# Fitting a nanobody to the metal-binding face of CopZ

How does a binder grip a surface that is mostly polar? On Streptococcus CopZ, a copper chaperone, this site offered a cysteine pair, a helix bearing histidines and asparagines, scattered charges, and a small hydrophobic patch of isoleucine and tyrosine. Covering polar groups costs them their water, and a binder has to repay that cost with well-placed partners.

Target sequence: MKQTLKLKNLSCQNCVKHVTNHLLDLDGVEEVKIQLEEQLAEVATSVAYDLERYQEVLEDTIYEVEELV

Starting nanobody: QVQLQESGGGLVQAGGSLRLSCTTSGFTSSIVLLSWFRQAPGEEREFVGAIDAEGGSTDYADSVKGRFTISRDNAKNTFYLQMNSLKTEDTAVYYCAAEVPLPYNPKLYKAYWGQGTQVTVSS

Computed backbone of the complex, before any changes:
Amino acid sequence: MKQTLKLKNLSCQNCVKHVTNHLLDLDGVEEVKIQLEEQLAEVATSVAYDLERYQEVLEDTIYEVEELV
Amino acid sequence: QVQLQESGGGLVQAGGSLRLSCTTSGFTSSIVLLSWFRQAPGEEREFVGAIDAEGGSTDYADSVKGRFTISRDNAKNTFYLQMNSLKTEDTAVYYCAAEVPLPYNPKLYKAYWGQGTQVTVSS
Repeated sequence: MKQTLKLKNLSCQNCVKHVTNHLLDLDGVEEVKIQLEEQLAEVATSVAYDLERYQEVLEDTIYEVEELV
Repeated sequence: QVQLQESGGGLVQAGGSLRLSCTTSGFTSSIVLLSWFRQAPGEEREFVGAIDAEGGSTDYADSVKGRFTISRDNAKNTFYLQMNSLKTEDTAVYYCAAEVPLPYNPKLYKAYWGQGTQVTVSS
């Protein structure tokens, strides 16, 4: 299944790498595609997570999850 | 212990310039990204700009492009935010944040924040 996240504070390709790695660390997440200019992540996962869980994955970083689209 | 210390804030007239410093110490891993944020009272924290500490490339929020510049001096362990053509809308507490790899899982990252420095732009 796919979940789409609206992100905040990504400014460069290293930011894309960092967010991708944090999201891939979640159980069941298989693929992450980030559109930097749109600040969107498409998450291919066998486990659906709610907004709060995605926010927790990035809580120690500069990046934020604003919403599940 | 890891520490970031902002300095250089103050009162400046609109159209003026100010340079903020972010001095880093106590890091055992290399900083990979240094970012500046700002927050006015009652507002959410806003991204201002960042420098990729490895490649040196910079990026800025649209509201500050052409007016603000980020640079660094590795000999002083210091990053700078040069703010030119200041507007009253730039009034905020400015924070630096440093992103480093986690020691036990270096593909993941953690941000460390300074305590902030106040910038006030008067008309």

All structures and binding outcomes here were predicted by computation, not measured. Numbering is sequential along each chain and does not follow an antibody scheme.

In the starting model, the nanobody's CDR3 lay against the target's H18, N21, H22 and D25 and its loop from D60 to Y63, while CDR2 met S11 and N14. The framework also took part: F37 and W113 covered target I62, F47 touched S11, and E44 and R45 paired with target K8 and E64. Each step was built on, and compared with, the parent sequence, meaning the best design so far.

## Step 1: D59->Q/E99->F/K107->S/L108->T

Binder D59 touched target S11, E99 hydrogen-bonded to H18 and Y63, K107 bonded through its backbone to N21, and L108 rested against N21, H22 and D25. Replacing all four was predicted to diminish binding greatly. No reliable pose emerged, so the damage could not be traced to any one substitution.

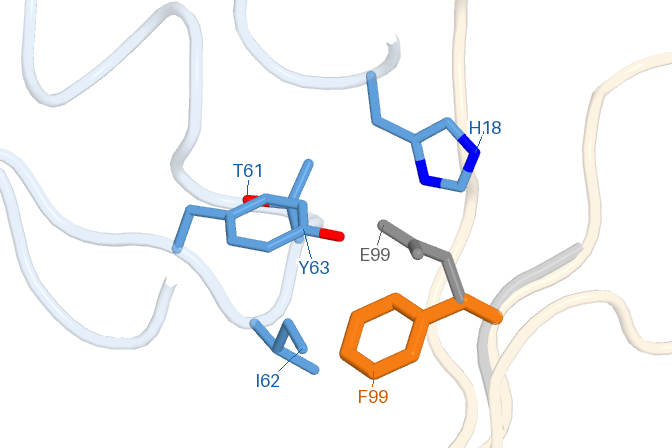
E99->F overlaid on the parent pose near target H18, T61, I62 and Y63, with the old side chain gray, the new one orange and target residues blue. Each close-up shows one of several predicted models, with close polar atoms joined by dashes; the text follows the consensus of the predictions, so the two can differ.

## Step 2: E99->H/L108->W

These substitutions replaced the glutamate bonded to target H18 and Y63 and the leucine lying along the helix. Computed binding was essentially unchanged, and the parent sequence stayed. H99 nestled against target T61, I62 and Y63 and bonded to the I62 backbone. W108 touched H22, D25 and V57 and bonded to D60, while binder K107 traded its hydrogen bond to N21 for simple contact. The new interactions may have just balanced those given up.

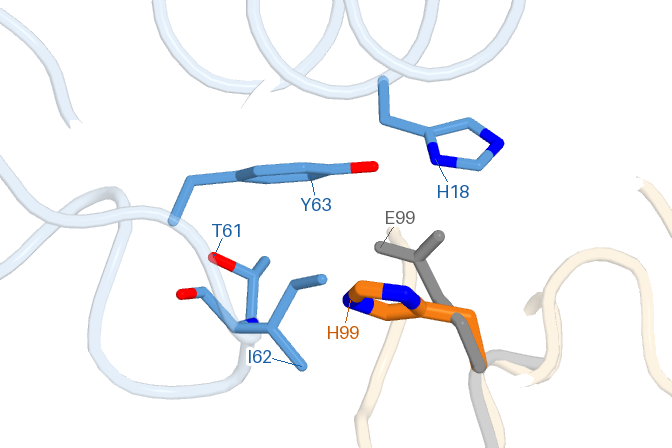
E99->H beside target H18, T61, I62 and Y63.

## Step 3: S30->R/N105->D

Binder S30 had no lasting target contact, and N105 only grazed target D25. The pair was computed to be neutral and was not kept. R30 found no partner. D105 brought a like charge near D25, but binder K107 gained a salt bridge to that same aspartate, perhaps offsetting the repulsion.

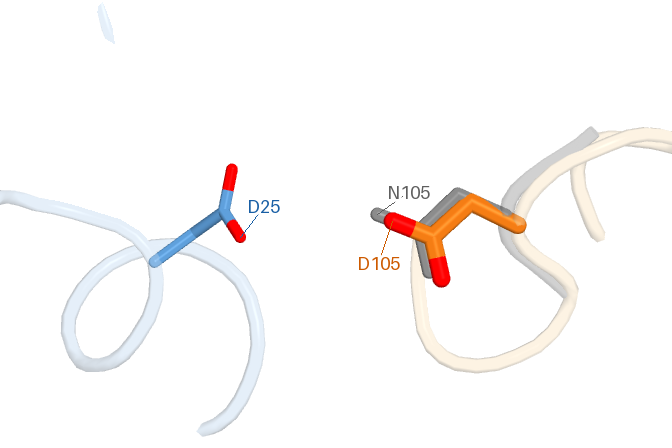
N105->D beside target D25.

## Step 4: D52->N/L108->I

Binder D52 hydrogen-bonded to target N14, and L108 spanned N21, H22 and D25. With these two conservative substitutions, computed binding went down. N52 kept the bond, while I108 reached only H22 and D25, and binder K107 settled against N21. Either the lost charge or the β-branched shape of isoleucine could have been responsible.

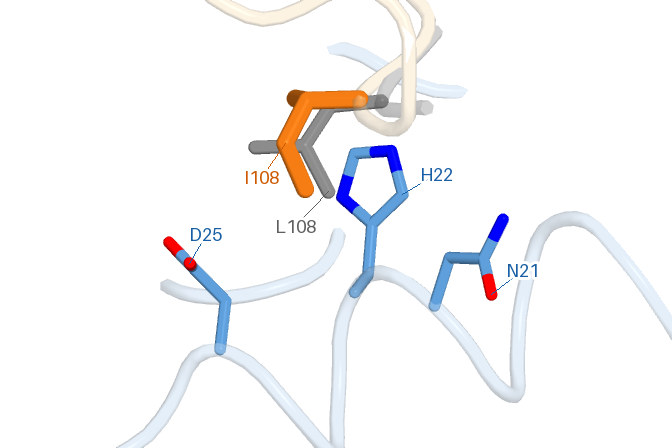
L108->I with target N21, H22 and D25.

## Step 5: L34->V/N105->D

Binder L34 made no consistent contact, and N105 sat at the fringe of target D25. Predicted binding held level, leaving the parent sequence in place. V34 stayed out of the interface, and D105 again approached D25 as the K107 salt bridge appeared, suggesting the same electrostatic trade as in step 3.

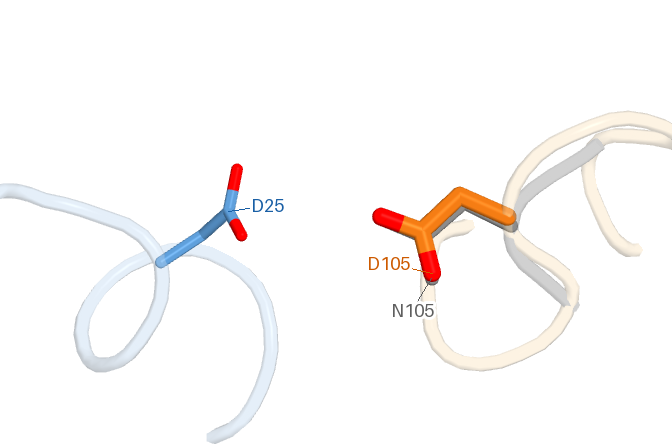
N105->D and the nearby target D25.

## Step 6: L108->K/Y109->P

Both original residues lay on the target helix, L108 against N21, H22 and D25, and Y109 against H18 with a backbone hydrogen bond to H22. The result was a large predicted loss, with no dependable model of the complex. Proline restricts the backbone and lacks an amide hydrogen, so it may have distorted this segment, though the added lysine charge could also have contributed.

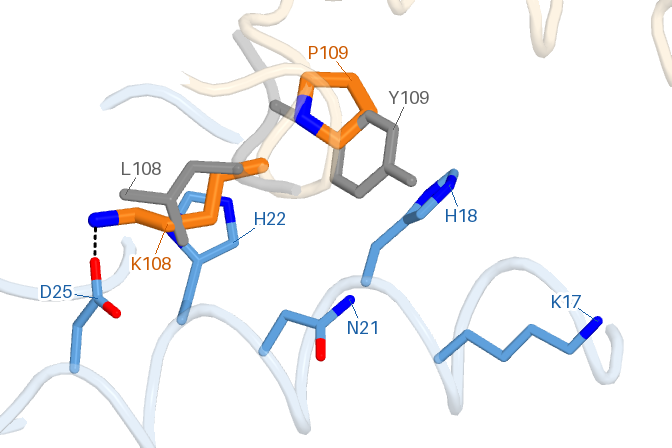
L108->K/Y109->P with target K17, H18, N21, H22 and D25.

## Step 7: D59->N/E99->D/L108->A/Y109->L

Binder D59 met target S11, E99 bonded to H18 and Y63, and L108 and Y109 covered the helix from H18 to D25. This set was computed to be strongly unfavorable. The binder could not be placed with confidence. Shortening the side chains at 99 and 108 together plausibly left their partners out of reach, but neither change was tested alone.

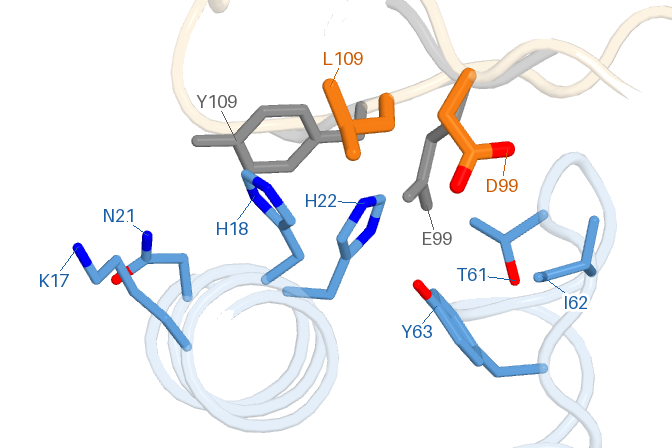
Y109->L/E99->D near target H18, H22, I62 and Y63.

## Step 8: A50->S/K110->Y

Binder A50 and K110 made only glancing contact with target S11 and D60, respectively. Changing them was expected to reduce affinity. Yet S50 gained a hydrogen bond to S11 and Y110 leaned on D60, so the contacts did not explain the result. Removing a positive charge near D60 was one possible cost.

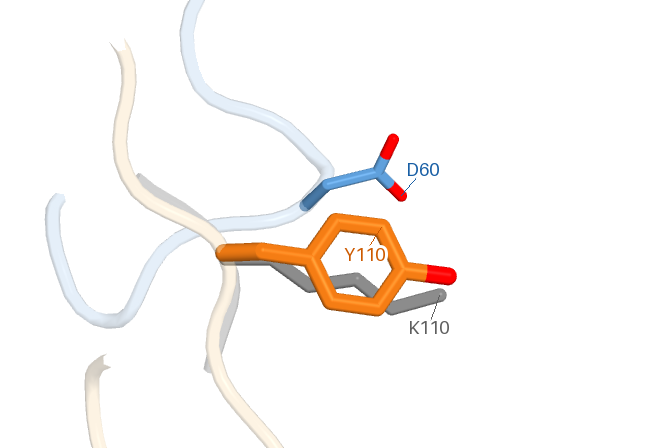
K110->Y beside target D60.

## Step 9: D52->Y/E99->F

Aromatic rings replaced two binder carboxylates, D52 at target N14 and E99 at H18 and Y63. Computed binding fell sharply, and no trustworthy pose remained. Phenylalanine cannot make the side-chain hydrogen bonds available to glutamate or histidine, which may have mattered, as may the added bulk at 52.

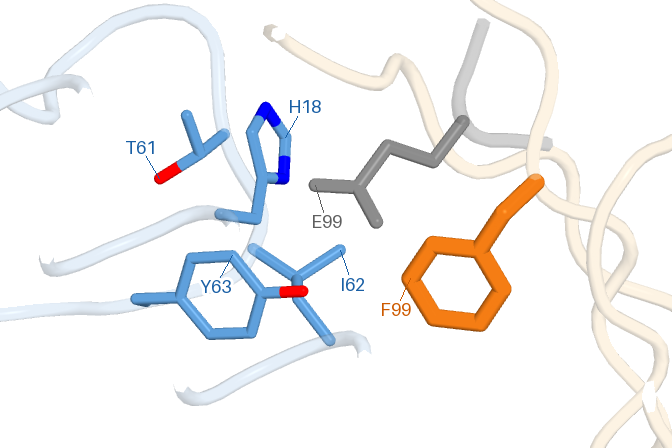
E99->F with target H18, T61, I62 and Y63.

## Step 10: E99->F/Y109->L

Binder E99 and Y109 both touched target H18 and also bonded to Y63 and H22, respectively. The substitutions were predicted to diminish binding severely. Like every variant carrying F99, this one lacked a well-defined pose. That cast suspicion on phenylalanine, although it always came with other changes.

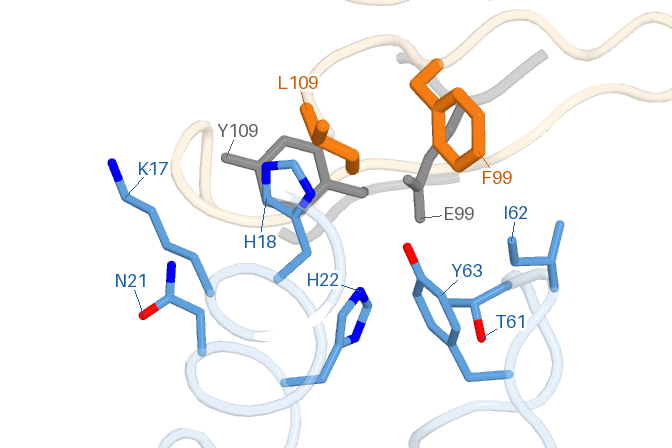
Y109->L/E99->F near target H18, N21, H22 and Y63.

## Step 11: L102->R/Y109->V

Binder L102 had no stable partner, while Y109 lay against target H18 and bonded through its backbone to H22. This brought a predicted gain, and the variant became the parent sequence.

R102 formed a salt bridge with target D60. V109 preserved both of the tyrosine's contacts, so an aromatic ring was evidently unnecessary for them. Binder K107 added contact with N21, and E99 lost its hydrogen bond to H18. The new charge pair was a plausible source of the gain, but its effect was not separated from that of valine.

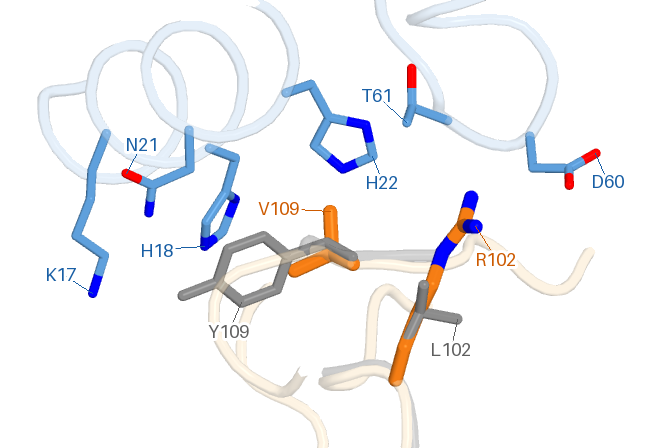
Y109->V/L102->R with target H18, H22, D60 and T61.

## Step 12: L33->F/L108->Y

In the new parent sequence, L33 brushed target C12, C15, I62 and Y63, and L108 touched N21 and H22. Enlarging both was computed to be highly unfavorable. F33 pressed against C12, C15 and I62, and Y108 covered N21, H22 and D25 with a hydrogen bond to D25. These contacts gave no clear reason for the loss. Since tryptophan had been tolerated at 108 in step 2, bulk there was not a sufficient explanation, and crowding at 33 remained a guess.

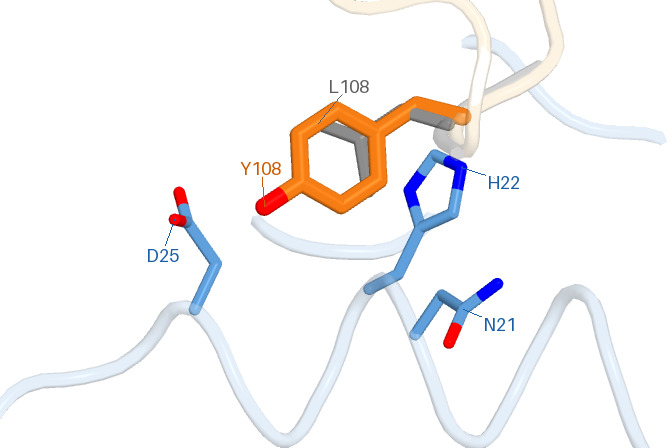
L108->Y against target N21, H22 and D25.

## Step 13: R102->N/V109->T

Binder R102 paired with target D60, and V109 contacted H18 and H22. Computed binding dropped steeply when they were replaced. N102 made no lasting contact, whereas T109 retained those of valine. Elsewhere, binder E99 regained its bond to H18 but left I62, K107 lost its packing against N21, D59 touched C12, and E44 came near the like-charged target E66. Losing the salt bridge probably contributed, though the more polar threonine could have shared the blame.

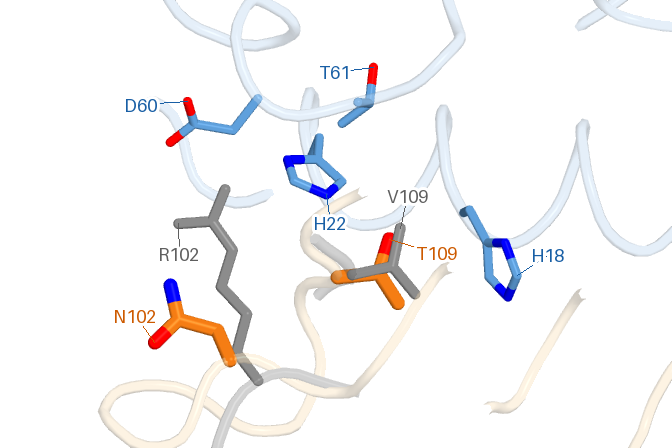
V109->T/R102->N with target H18, H22, D60 and T61.

## Step 14: D52->F/D59->E/R102->Y/N105->P

Binder D52 bonded to target N14, D59 touched S11, R102 paired with D60, and N105 skimmed D25. The combination was expected to reduce affinity greatly. It yielded no convincing pose, perhaps because polar anchors in CDR2 and CDR3 were removed at once.

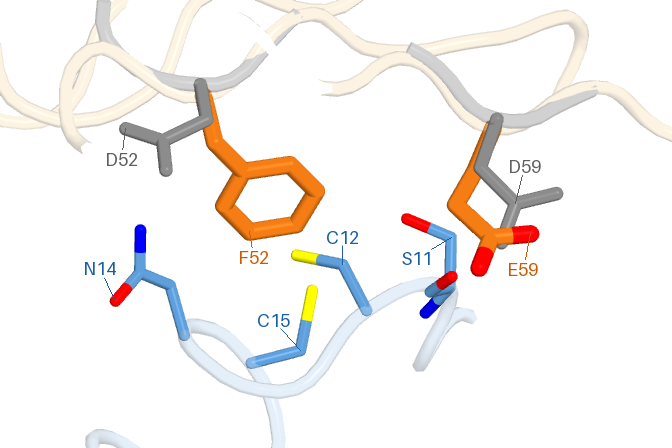
D59->E/D52->F overlaid on the parent pose near target S11, C12, N14 and C15.

## Step 15: L34->D/D59->S

Binder L34 had no regular target contact, and D59 rested against target S11. The pair was predicted to boost binding, and both substitutions were carried forward. S59 kept that contact and added a hydrogen bond to the S11 backbone, suggesting that a small hydroxyl suited this loop better than a carboxylate. D34 found no target partner, although an indirect effect could not be excluded.

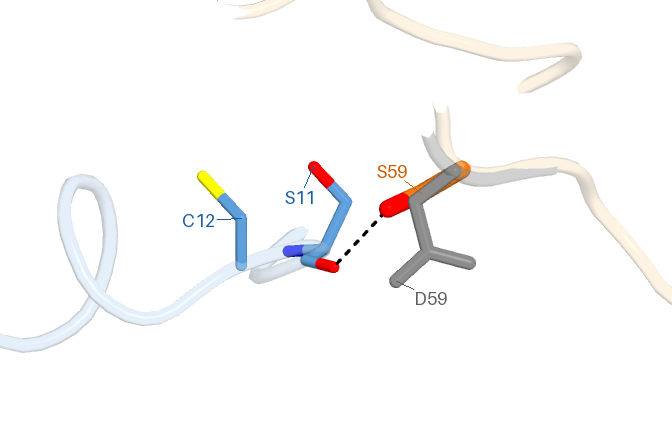
D59->S beside target S11 and C12.

## Step 16: V32->W/A53->V/T58->P/K107->R

Binder V32 touched target H18, K107 lay against N21 with a backbone hydrogen bond, and A53 and T58 had no persistent contacts. Computed binding went up, and all four substitutions entered the parent sequence.

W32 spread across target C12, N14, C15 and H18, where a broad indole could cover surface beyond the reach of valine. R107 retained the N21 interactions and added a salt bridge to D25. V53 and P58 stayed out of contact. The tryptophan and arginine were therefore the likeliest contributors, though neither was isolated.

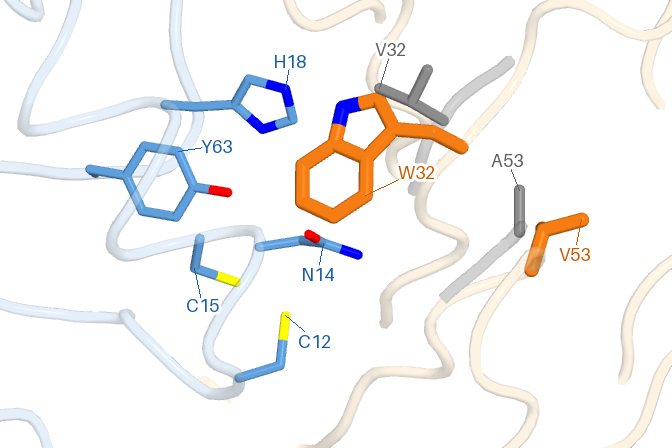
V32->W/A53->V with target C12, N14, C15, H18 and Y63.

## Step 17: S29->G/P106->S

Neither S29 nor P106 of the binder consistently touched the target. Substituting them gave a predicted loss. The new residues made no contacts either, but binder L108 slipped off target D25 while D52 gained contact with C12. Adding glycine and removing proline both tend to loosen a backbone, so the loops may have been less well held in their binding shape.

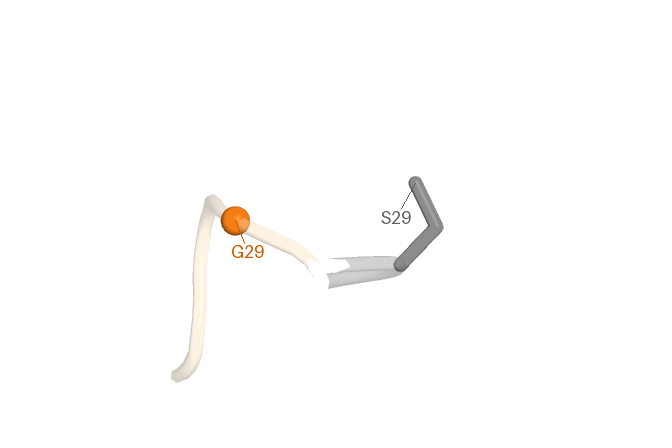
S29->G with the old binder overlaid on the new pose and no target residue near enough to draw.

## Step 18: G55->T/P103->D

Binder G55 and P103 also lacked steady target partners. Expected affinity stayed about the same, and the parent sequence was retained. T55 just reached target N14, D103 remained unpaired, and binder L108 again lost contact with D25. That contact alone was thus unlikely to explain step 17.

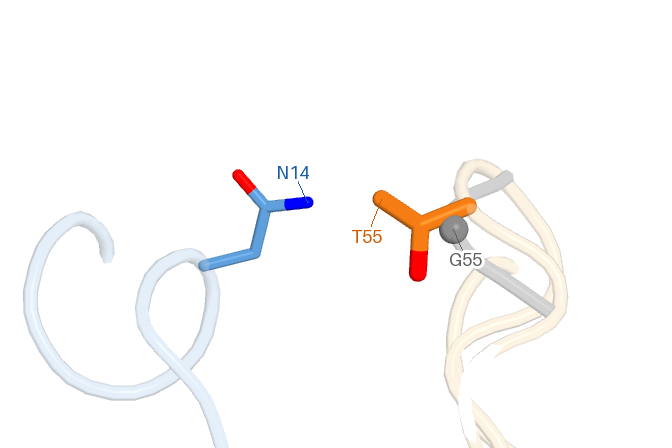
G55->T near target N14.

## The resulting design

The best design came from step 16 and was predicted to bind far better than the start. It carried V32->W/L34->D/A53->V/T58->P/D59->S/L102->R/K107->R/Y109->V, and its interface was modelled with confidence.

Final sequence: QVQLQESGGGLVQAGGSLRLSCTTSGFTSSIWLDSWFRQAPGEEREFVGAIDVEGGSPSYADSVKGRFTISRDNAKNTFYLQMNSLKTEDTAVYYCAAEVPRPYNPRLVKAYWGQGTQVTVSS

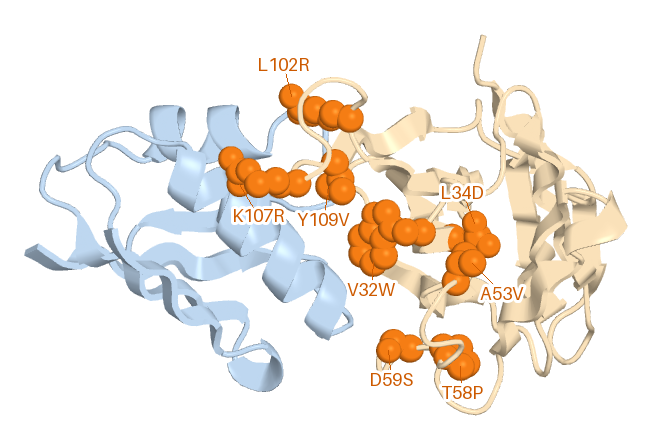
The whole final complex, with the target pale blue, the binder pale orange and side chains that differ from the start as orange spheres.

## What this target wants from a binder

The predictions favored positive charges facing the target's aspartates, with binder R102 at D60 and R107 at D25, and a broad aromatic, W32, over the cysteines and H18. Along the helix they favored aliphatic side chains at binder 108 and 109, supported by backbone hydrogen bonds from 107 and 109. Polar partners suited the other sites: D52 for target N14, and E99 for Y63 and the I62 backbone, with histidine tolerated at 99 in one pairing. A small serine at 59 accompanied a gain, though its S11 contact was not evident in the final model. The unaltered F37, F47, W113, E44 and A111 supplied hydrophobic cover, a salt bridge to target K8 and a backbone bond to D60.

The predictions disfavored combinations that put phenylalanine at binder 33 or 99, aromatics at 52 or proline at 109, removed R102, or potentially loosened the loops. These warnings came from grouped substitutions, so none was pinned to a single residue. Extra contacts alone were a poor guide, since several variants added them while computed binding went down.